A binder for this DUF1905 domain-containing protein from an Acidimicrobiia bacterium faces a mixed chemical problem. The site spreads aromatic rings, hydroxyl groups and both kinds of charge across strands and loops, so a nanobody must bury oily surface without stranding polar groups. Nothing here is measured: the structures and outcomes all come from computational prediction.

Target: MTDRDGGAGYSFSGRLFQTETEAAWVFVGLPAEAADEIAEATTPGRGFGSIRVTARIGSTEWQTSLFPSREFGTYLLPIKRAVRERERIDTGESADVWICLIEQ

Starting nanobody: QVQLVESGGGLVQAGGSLRLSCAASGSSSSITGGGWYRQAPGKQREVVATSILAGPPKYADSVKGRFTISRDNDKNTVDLQMNNLKPEDTADYYCRALLWEDGDYDYDYWGQGTQVTVSS

A model of the two together, with the target as the first chain:
């Protein structure tokens, strides 16, 4: 995909981690610059503040949401088990991630 | 068909407690966000409490210290513990939940509401 009207793609590397309160979930945090741009590009308050995105790691592309986190000071992207299994990554490892905003 | 099923409303004297519960039925989806809202007669619906994935709960100023929201991902519930109730808490209470299946879009659902009446 190339540029879509109002859409933006962001690439970054992030470490997969779990939080104490959401131990069933594995996340990667967005870099501050990408989080700031996404916050400016989206309407506040939609879906408890979650932002719908397409995400890609390696050869696997899927749709999901970013979740705002005051504790981590950024958006967190959940990496579902099926993606982790397909790409053979797990907690503690780093992944190269691409995300793109989709219609909210 | 996914439905949010609310329970726990009713009549209580001021100073009392109630626990509202909201369960997602007909779905294997995880609740990634949940909230309780209320609407008193003649007023706009307002947020009471919200809890989203990986973040601390948020509360309206009028209920801080008295109400506690919780999510249980294993039971797929969003609960609101209401303590030290006041007549001003009288309203219809509505559950809102964000349901998400692994990698699918999150979907926003509302319950039908449950009435809470706090008598003086």
């Amino acid at each position: 995909m190339t540029d879509r009207d109002g859409g933006a793609g962001y690439s970054f590397s992030g470490r997969l981690f779990q939080t104490e309160t959401e131990a069933a979930w594995v996340f990667v945090g967005l870099p501050a610059e990408a989080a700031d741009e996404i916050a400016e590009a989206t309407t506040p308050g939609r879906g408890f503040g979650s932002i719908r995105v397409t995400a890609r790691i390696g050869s696997t592309e899927w749709q999901t949401s970013l979740f705002p986190s005051r504790e981590f000071g950024t958006y967190l992207l959940p990496i579902k088990r099926a993606v982790r299994e397909r790409e053979r990554i797990d907690t503690g490892e780093s992944a190269d991630v691409w995300i793109c905003l989709i219609e909210q | 068909q996914v439905q949010l099923v609310e329970s726990g409303g009713g009549l209580v004297q001021a100073g009392g407690s109630l626990r509202l519960s909201c369960a997602a039925s007909g779905s294997s989806s995880s609740i990634t966000g949940g909230g309780w809202y209320r609407q008193a007669p003649g007023k706009q619906r307002e947020v009471v409490a919200t809890s989203i994935l990986a973040g601390p709960p948020k509360y309206a100023d009028s209920v801080k210290g008295r109400f506690t929201i919780s999510r249980d991902n294993d039971k797929n519930t969003v609960d609101l513990q209401m303590n030290n109730l006041k007549p001003e808490d009288t309203a219809d209470y509505y559950c809102r939940a964000l349901l998400w299946e692994d990698g699918d879009y999150d979907y926003d659902y509302w319950g039908q509401g449950t009435q809470v009446t706090v008598s003086s």

Numbering runs sequentially along each chain, without an antibody scheme. Each mutant is compared with the parent, the best design so far.

## Mutant 1

Q: Does L53Y + D106Y loosen the binder's hold?

A: Yes, the predicted hold is much weaker, and no reliable pose emerges. In the parent, CDR2 Leu53 nestles against target Glu22, Trp25, Phe27 and Phe67. CDR3 Asp106 hydrogen-bonds to target Ser50 and Ser65 and forms a salt bridge with Arg52. Tyrosine may crowd the first site and lacks the charge for the second.

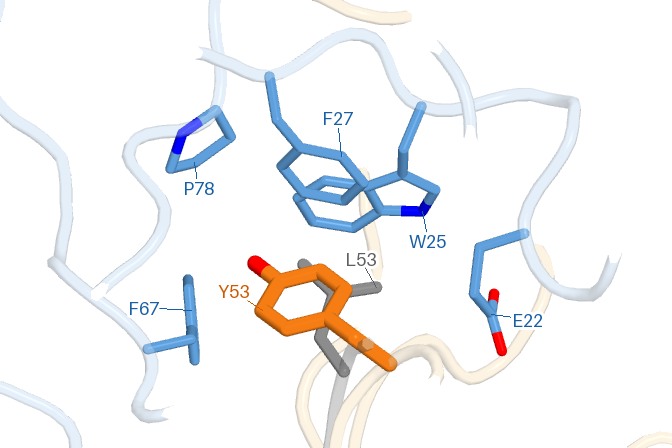
L53Y beside target Glu22, Trp25, Phe27 and Phe67, with the old side chain gray, the new one orange and target residues blue. Here and below, any dashes link polar atoms that lie close in one sampled model; only those that persist from model to model count as bonds in the text.

## Mutant 2

Q: Does I52A + L53Y sacrifice binding strength?

A: Yes, predicted strength falls, and the placement is uncertain. The parent's Ile52, in CDR2, rests on target Phe48 and Pro68. Alanine probably covers less of that oily surface, though Tyr53 could also be responsible.

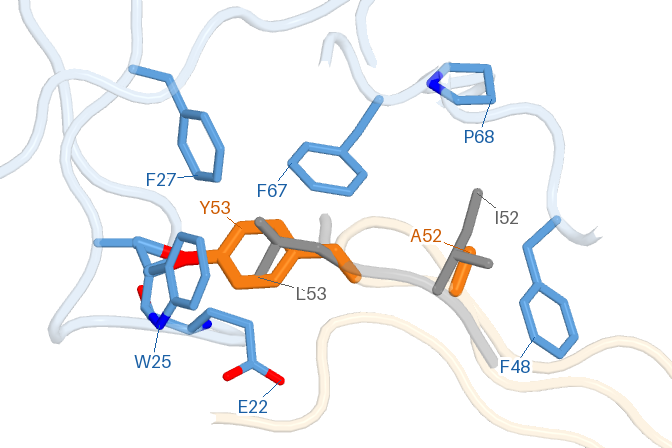
I52A + L53Y near target Trp25, Phe48, Phe67 and Pro68.

## Mutant 3

Q: Should S30F + W100V bind worse than the parent?

A: No, it should bind about equally in the model. CDR1 Ser30 grazes target Trp25 and CDR3 Trp100 lies on Thr64, but neither replacement keeps a steady contact. Binder Tyr105 picks up target Thr64 while losing its hydrogen bond to Gln63. The large ring at 100 seems dispensable.

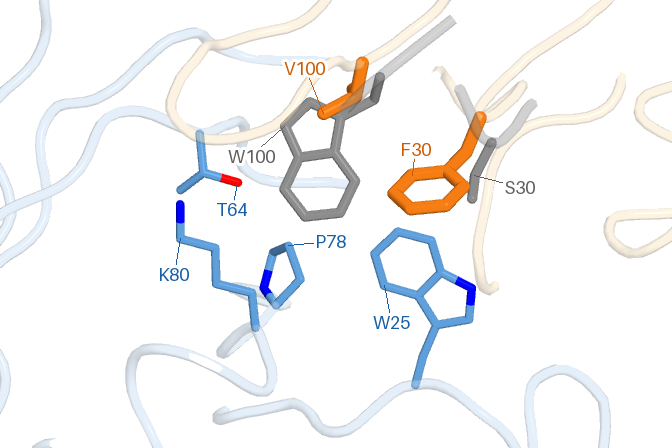
S30F + W100V near target Trp25, Thr64 and Lys80.

## Mutant 4

Q: How does I52F + D104T compare with the parent?

A: Predicted binding is far worse, with no dependable pose. Phenylalanine may be too bulky for Ile52's place against target Phe48 and Pro68. CDR3 Asp104 only brushes target Gln63, but its loss may matter too.

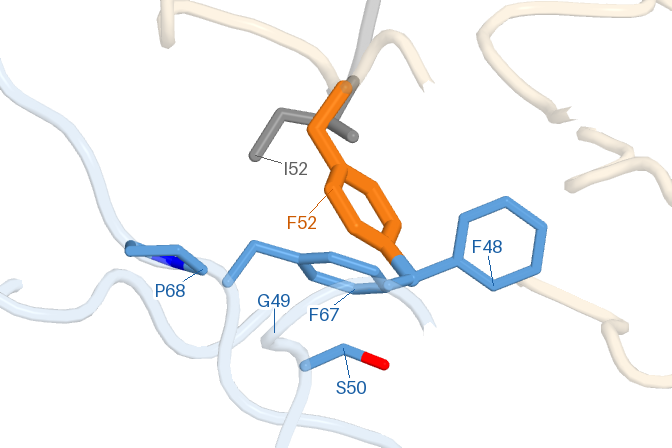
I52F near target Phe48, Phe67 and Pro68.

## Mutant 5

Q: Does D104A alone reduce the hold?

A: Yes, the modelled hold weakens and the pose becomes doubtful. Asp104's faint contact with target Gln63 does not explain this; perhaps the aspartate helps shape CDR3.

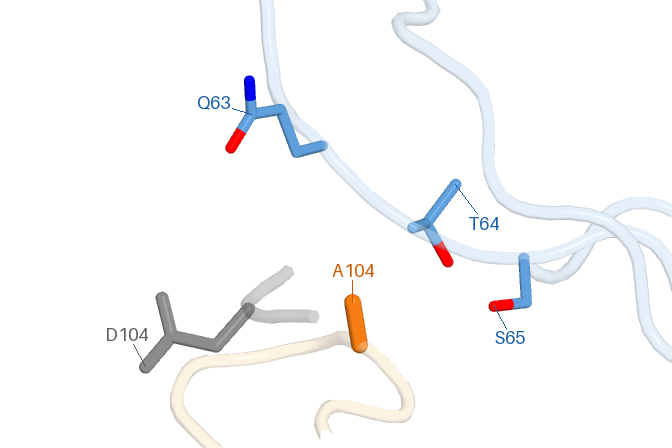
D104A, laid onto the parent's pose, near target Gln63, Thr64 and Ser65.

## Mutant 6

Q: Does L53W + R96K cost binding strength?

A: Yes, a great deal by prediction, and no clear pose forms. Tryptophan may overfill Leu53's space among the target's rings. Lysine keeps the charge of CDR3 Arg96 but lacks its flat guanidinium group, which may suit the contact with target Phe48.

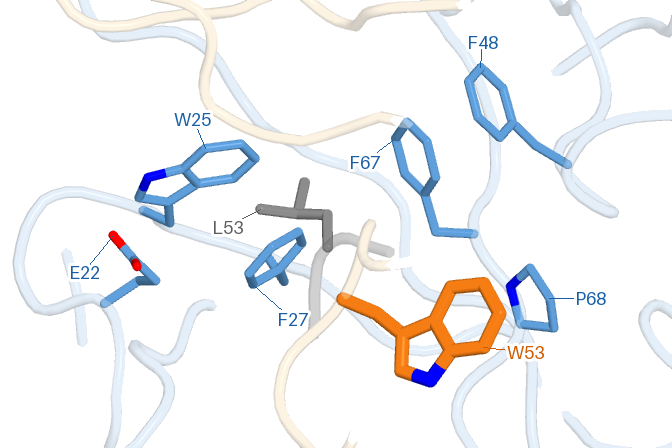
L53W amid target Trp25, Phe27, Phe48 and Phe67.

## Mutant 7

Q: Should L53Y + G103F bind less well?

A: Yes, it is expected to bind far worse and cannot be placed reliably. Besides putting a ring at 53, it replaces CDR3 Gly103, which skims target Gln63 and Lys80. Phenylalanine could restrict the loop there.

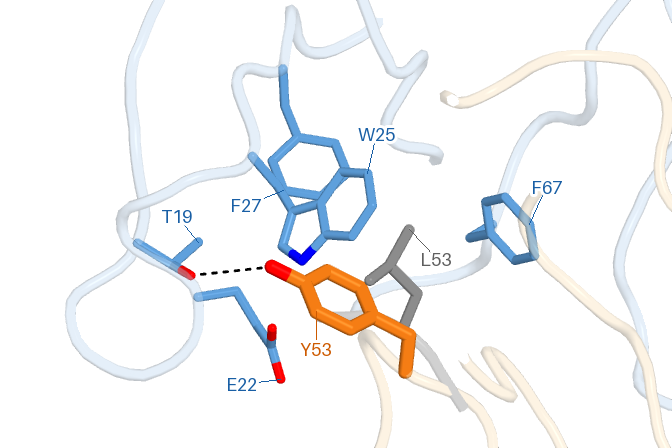
L53Y near target Glu22, Trp25, Phe27 and Phe67.

## Mutant 8

Q: How does D106F + D108S fare against the parent?

A: Computed binding is far worse, and the pose is unresolved. Phenylalanine cannot reproduce Asp106's side-chain bonds to target Ser50, Arg52 and Ser65. That is the likelier cause, since CDR3 Asp108 has no steady contact in this parent.

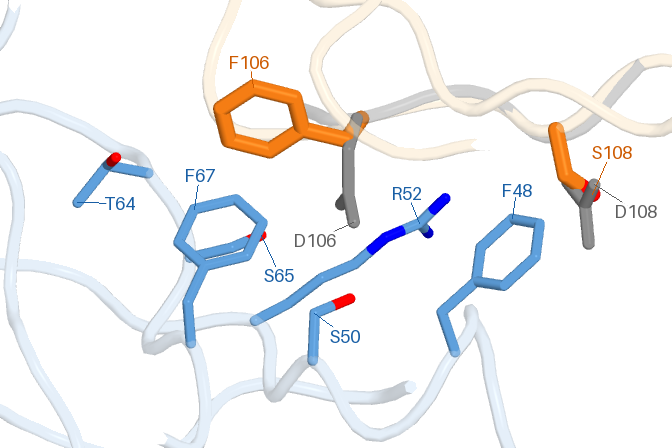
D106F + D108S, laid onto the parent's pose, near target Ser50, Arg52 and Ser65.

## Mutant 9

Q: Does L53Y + D102W weaken the hold?

A: Yes, the predicted hold drops sharply, leaving no trustworthy pose. CDR3 loses an acid that sits against target Lys80. Every mutant with a ring at 53 has lost ground, suggesting crowding, although each carries a second replacement.

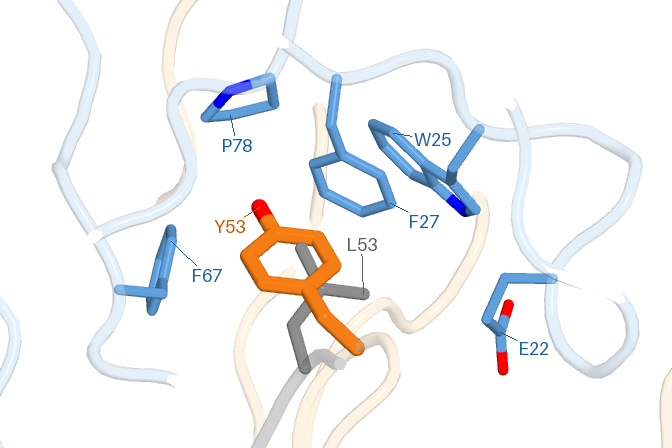
L53Y beside target Trp25, Phe27, Phe67 and Pro78.

## Mutant 10

Q: Does L98Q + Y107D give up binding strength?

A: No, predicted strength improves, and this mutant becomes the parent. CDR3 Leu98 lay against target Gly47 and Phe48. Gln98 keeps Phe48 and adds a hydrogen bond to Ser50, so an amide may suit this partly polar spot. Binder position 107 trades a glancing contact with target Arg52 for one with Arg46, where an acid could be welcome. The gain comes despite binder Ala54 and Asp106 losing hydrogen bonds to target Ser69 and Ser50, respectively.

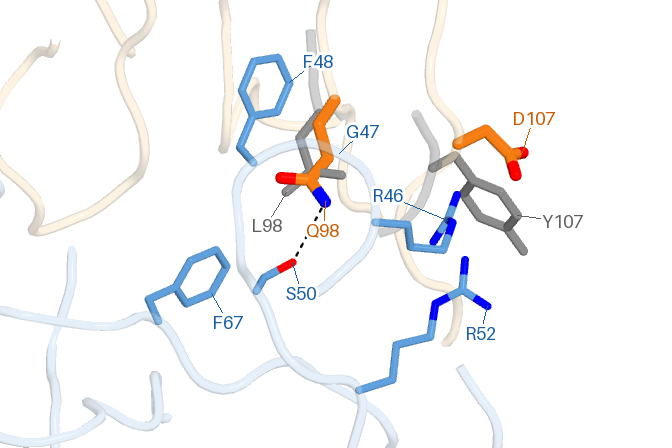
L98Q + Y107D near target Arg46, Phe48, Ser50 and Arg52.

## Mutant 11

Q: Should G33P + A97Q bind worse than the new parent?

A: Yes, far worse in the model, with no settled pose. CDR1 Gly33 and CDR3 Ala97 only graze target Phe48, so lost contacts explain little. Larger residues may distort the loop bases.

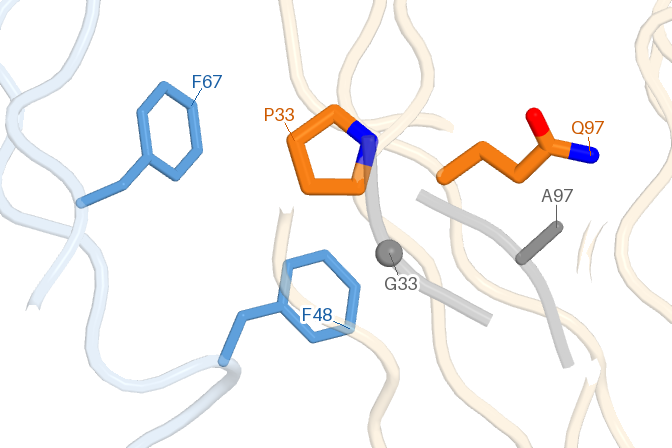
G33P + A97Q near target Phe48 and Phe67.

## Mutant 12

Q: How does S51Y + L53I compare?

A: It is predicted to bind worse. Binder Tyr51 just reaches target Phe48, whereas serine had no steady partner, and Ile53 keeps leucine's neighbours. However, binder Ala54 and Asp106 lose backbone hydrogen bonds to target Glu22 and Arg52, respectively, suggesting a shifted fit.

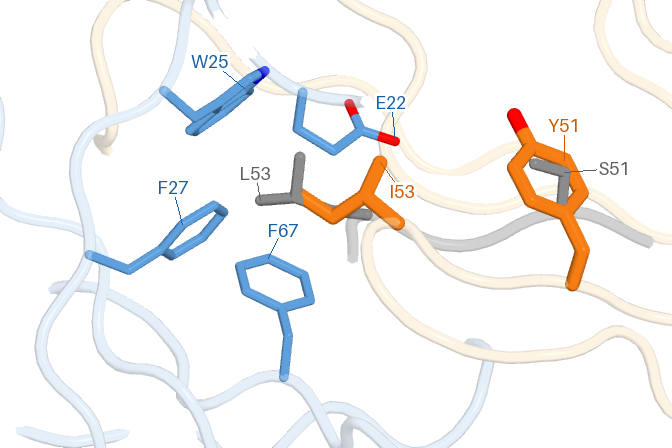
S51Y + L53I near target Glu22, Trp25, Phe27 and Phe67.

## Mutant 13

Q: Does S30D + I52G reduce the hold?

A: Yes, the computed hold is greatly reduced and the placement is unclear. In this parent, Ser30 rests on target Trp25, and Ile52 on Phe48, Ser50 and Phe67. Glycine removes the side chain at 52 entirely, probably leaving a gap.

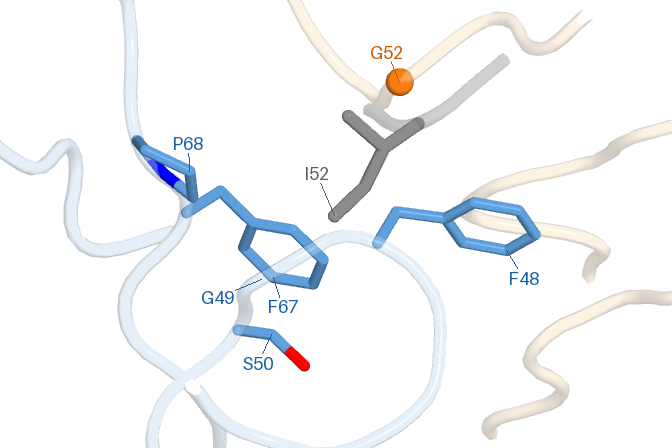
I52G near target Phe48, Ser50 and Phe67.

## Mutant 14

Q: Does T50I + G103R sacrifice strength?

A: No, predicted strength is about the same, and the parent stays. CDR2 Ile50 meets target Phe48 as threonine did, while Arg103 loses glycine's faint contact with Gln63. Binder Trp100 gains target Trp25 and Pro78 without evident benefit.

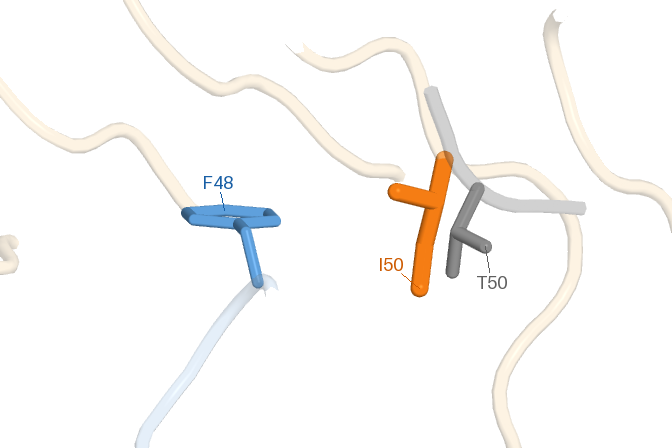
T50I against target Phe48.

## Mutant 15

Q: Should T32P + Y105S bind less well?

A: Yes, weaker binding is expected. CDR1 Thr32 touches target Trp25 and Phe67, but proline keeps only Phe67. CDR3 Ser105 exchanges tyrosine's contacts with target Arg52, Gln63 and Ile102 for Thr64. Binder Ala54's bond to target Glu22 and binder Asp102's salt bridge to Lys80 also vanish. Either replacement could be responsible.

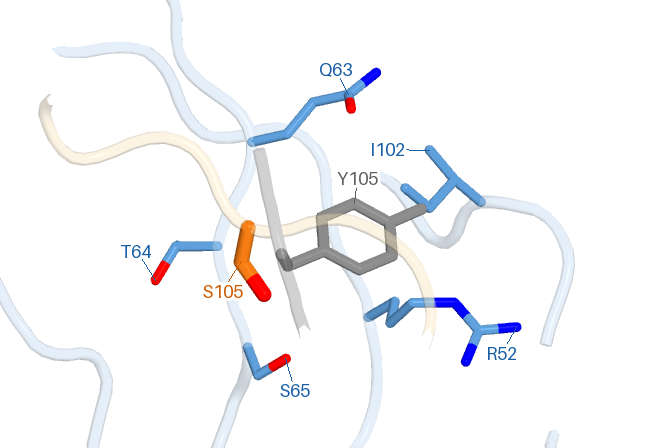
Y105S near target Arg52, Gln63, Thr64 and Ile102.

## Mutant 16

Q: Where does S30F + L53I stand relative to the parent?

A: Its modelled binding is worse. Binder Phe30 makes less contact with target Trp25 than serine does. Ile53 loses target Glu22, and neighbouring Ala54 loses both its Glu22 hydrogen bond and its Phe27 contact. Both Ile53 mutants lack that bond, so branching near the backbone may disturb CDR2.

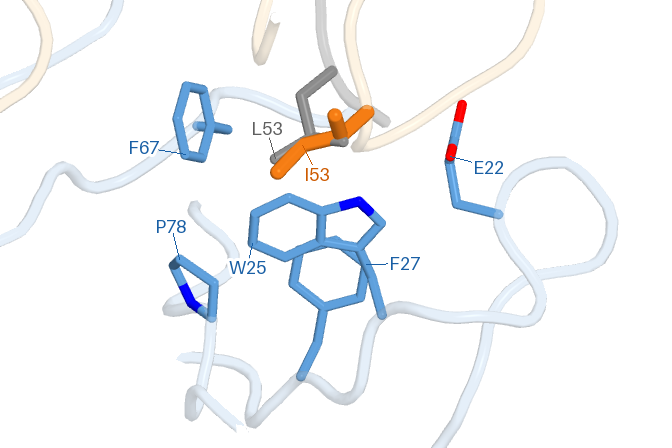
L53I near target Glu22, Trp25, Phe27 and Phe67.

## Mutant 17

Q: Does S30D + W100E loosen the hold?

A: No, the predicted hold is firmer, making this the parent. Binder Asp30 stays on target Trp25. Glu100 leaves tryptophan's partner, target Thr64, for Trp25 and Lys80, while binder Asp102 loses its salt bridge to that lysine. An acid at 100 may suit the nearby positive charge, though the pair shares the credit. Asp30's presence here also points to Gly52 as the problem in mutant 13.

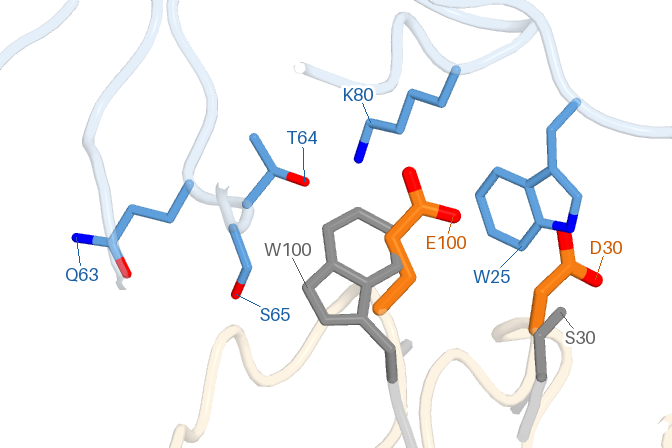
S30D + W100E near target Trp25, Thr64 and Lys80.

## Mutant 18

Q: Does Y105K cost binding strength?

A: No, computed strength rises, and the replacement is carried forward. Binder Tyr105 leaned on target Arg52, which lysine scarcely reaches, and binder Glu100 leaves target Trp25 and gains Thr64. These contacts do not explain the gain, particularly with two positive side chains now close together.

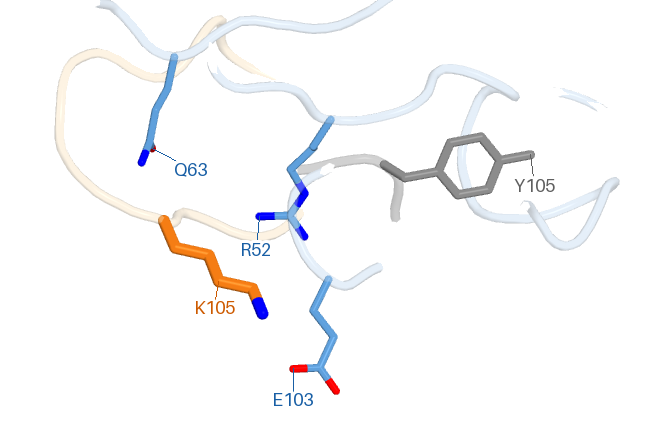
Y105K near target Arg52, Gln63 and Glu103, with the old binder laid onto the new pose.

## Mutant 19

Q: Should L53M + D102W bind worse than the parent?

A: Yes, it is predicted to. Binder Met53 keeps all of leucine's partners, and Trp102 reaches target Arg52 and Thr64 where aspartate had no steady contact. Yet framework Asn73 loses its hydrogen bond to target Trp25, which may outweigh the added packing.

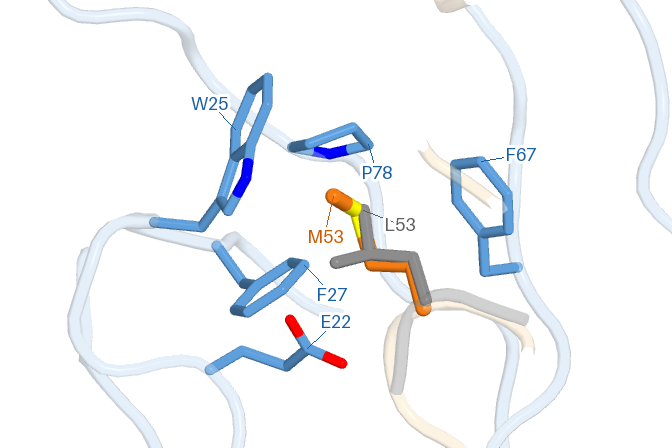
L53M amid target Glu22, Trp25, Phe27, Phe67 and Pro78.

## What the predictions favor

The best design is mutant 18, carrying S30D + L98Q + W100E + Y105K + Y107D. It is predicted to bind far better than the start, with a moderately confident interface.

Final nanobody: QVQLVESGGGLVQAGGSLRLSCAASGSSSDITGGGWYRQAPGKQREVVATSILAGPPKYADSVKGRFTISRDNDKNTVDLQMNNLKPEDTADYYCRAQLEEDGDKDDDYWGQGTQVTVSS

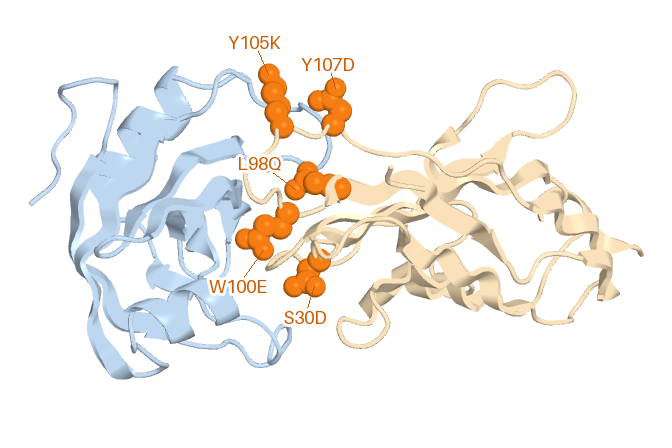
The final complex, with the target pale blue, the binder pale orange and side chains that differ from the start as orange spheres.

The predictions favor medium aliphatic side chains against the target's rings: binder Ile52 on Phe48 and Phe67, and Leu53 among Trp25, Phe27, Phe67 and Pro78. Binder Asp30 and Thr32 help cover target Trp25, while Thr50, Arg96, Gln98 and Asp108 surround Phe48.

Around that core, they favor polar partners. Target Glu22 takes a backbone hydrogen bond from binder Ala54 and a salt bridge from framework Arg71. Binder Asn73, Gln98 and Glu100 hydrogen-bond to target Trp25, Ser50 and Thr64, respectively. Lysine is preferred to tyrosine at binder position 105, for unclear reasons.

They disfavor rings at binder positions 52, 53 and 106, shrinking Ile52, other aliphatic shapes at 53, proline at 32 or 33, and alanine at 104. Only the last was tested alone, so the other cautions are inferences from paired replacements.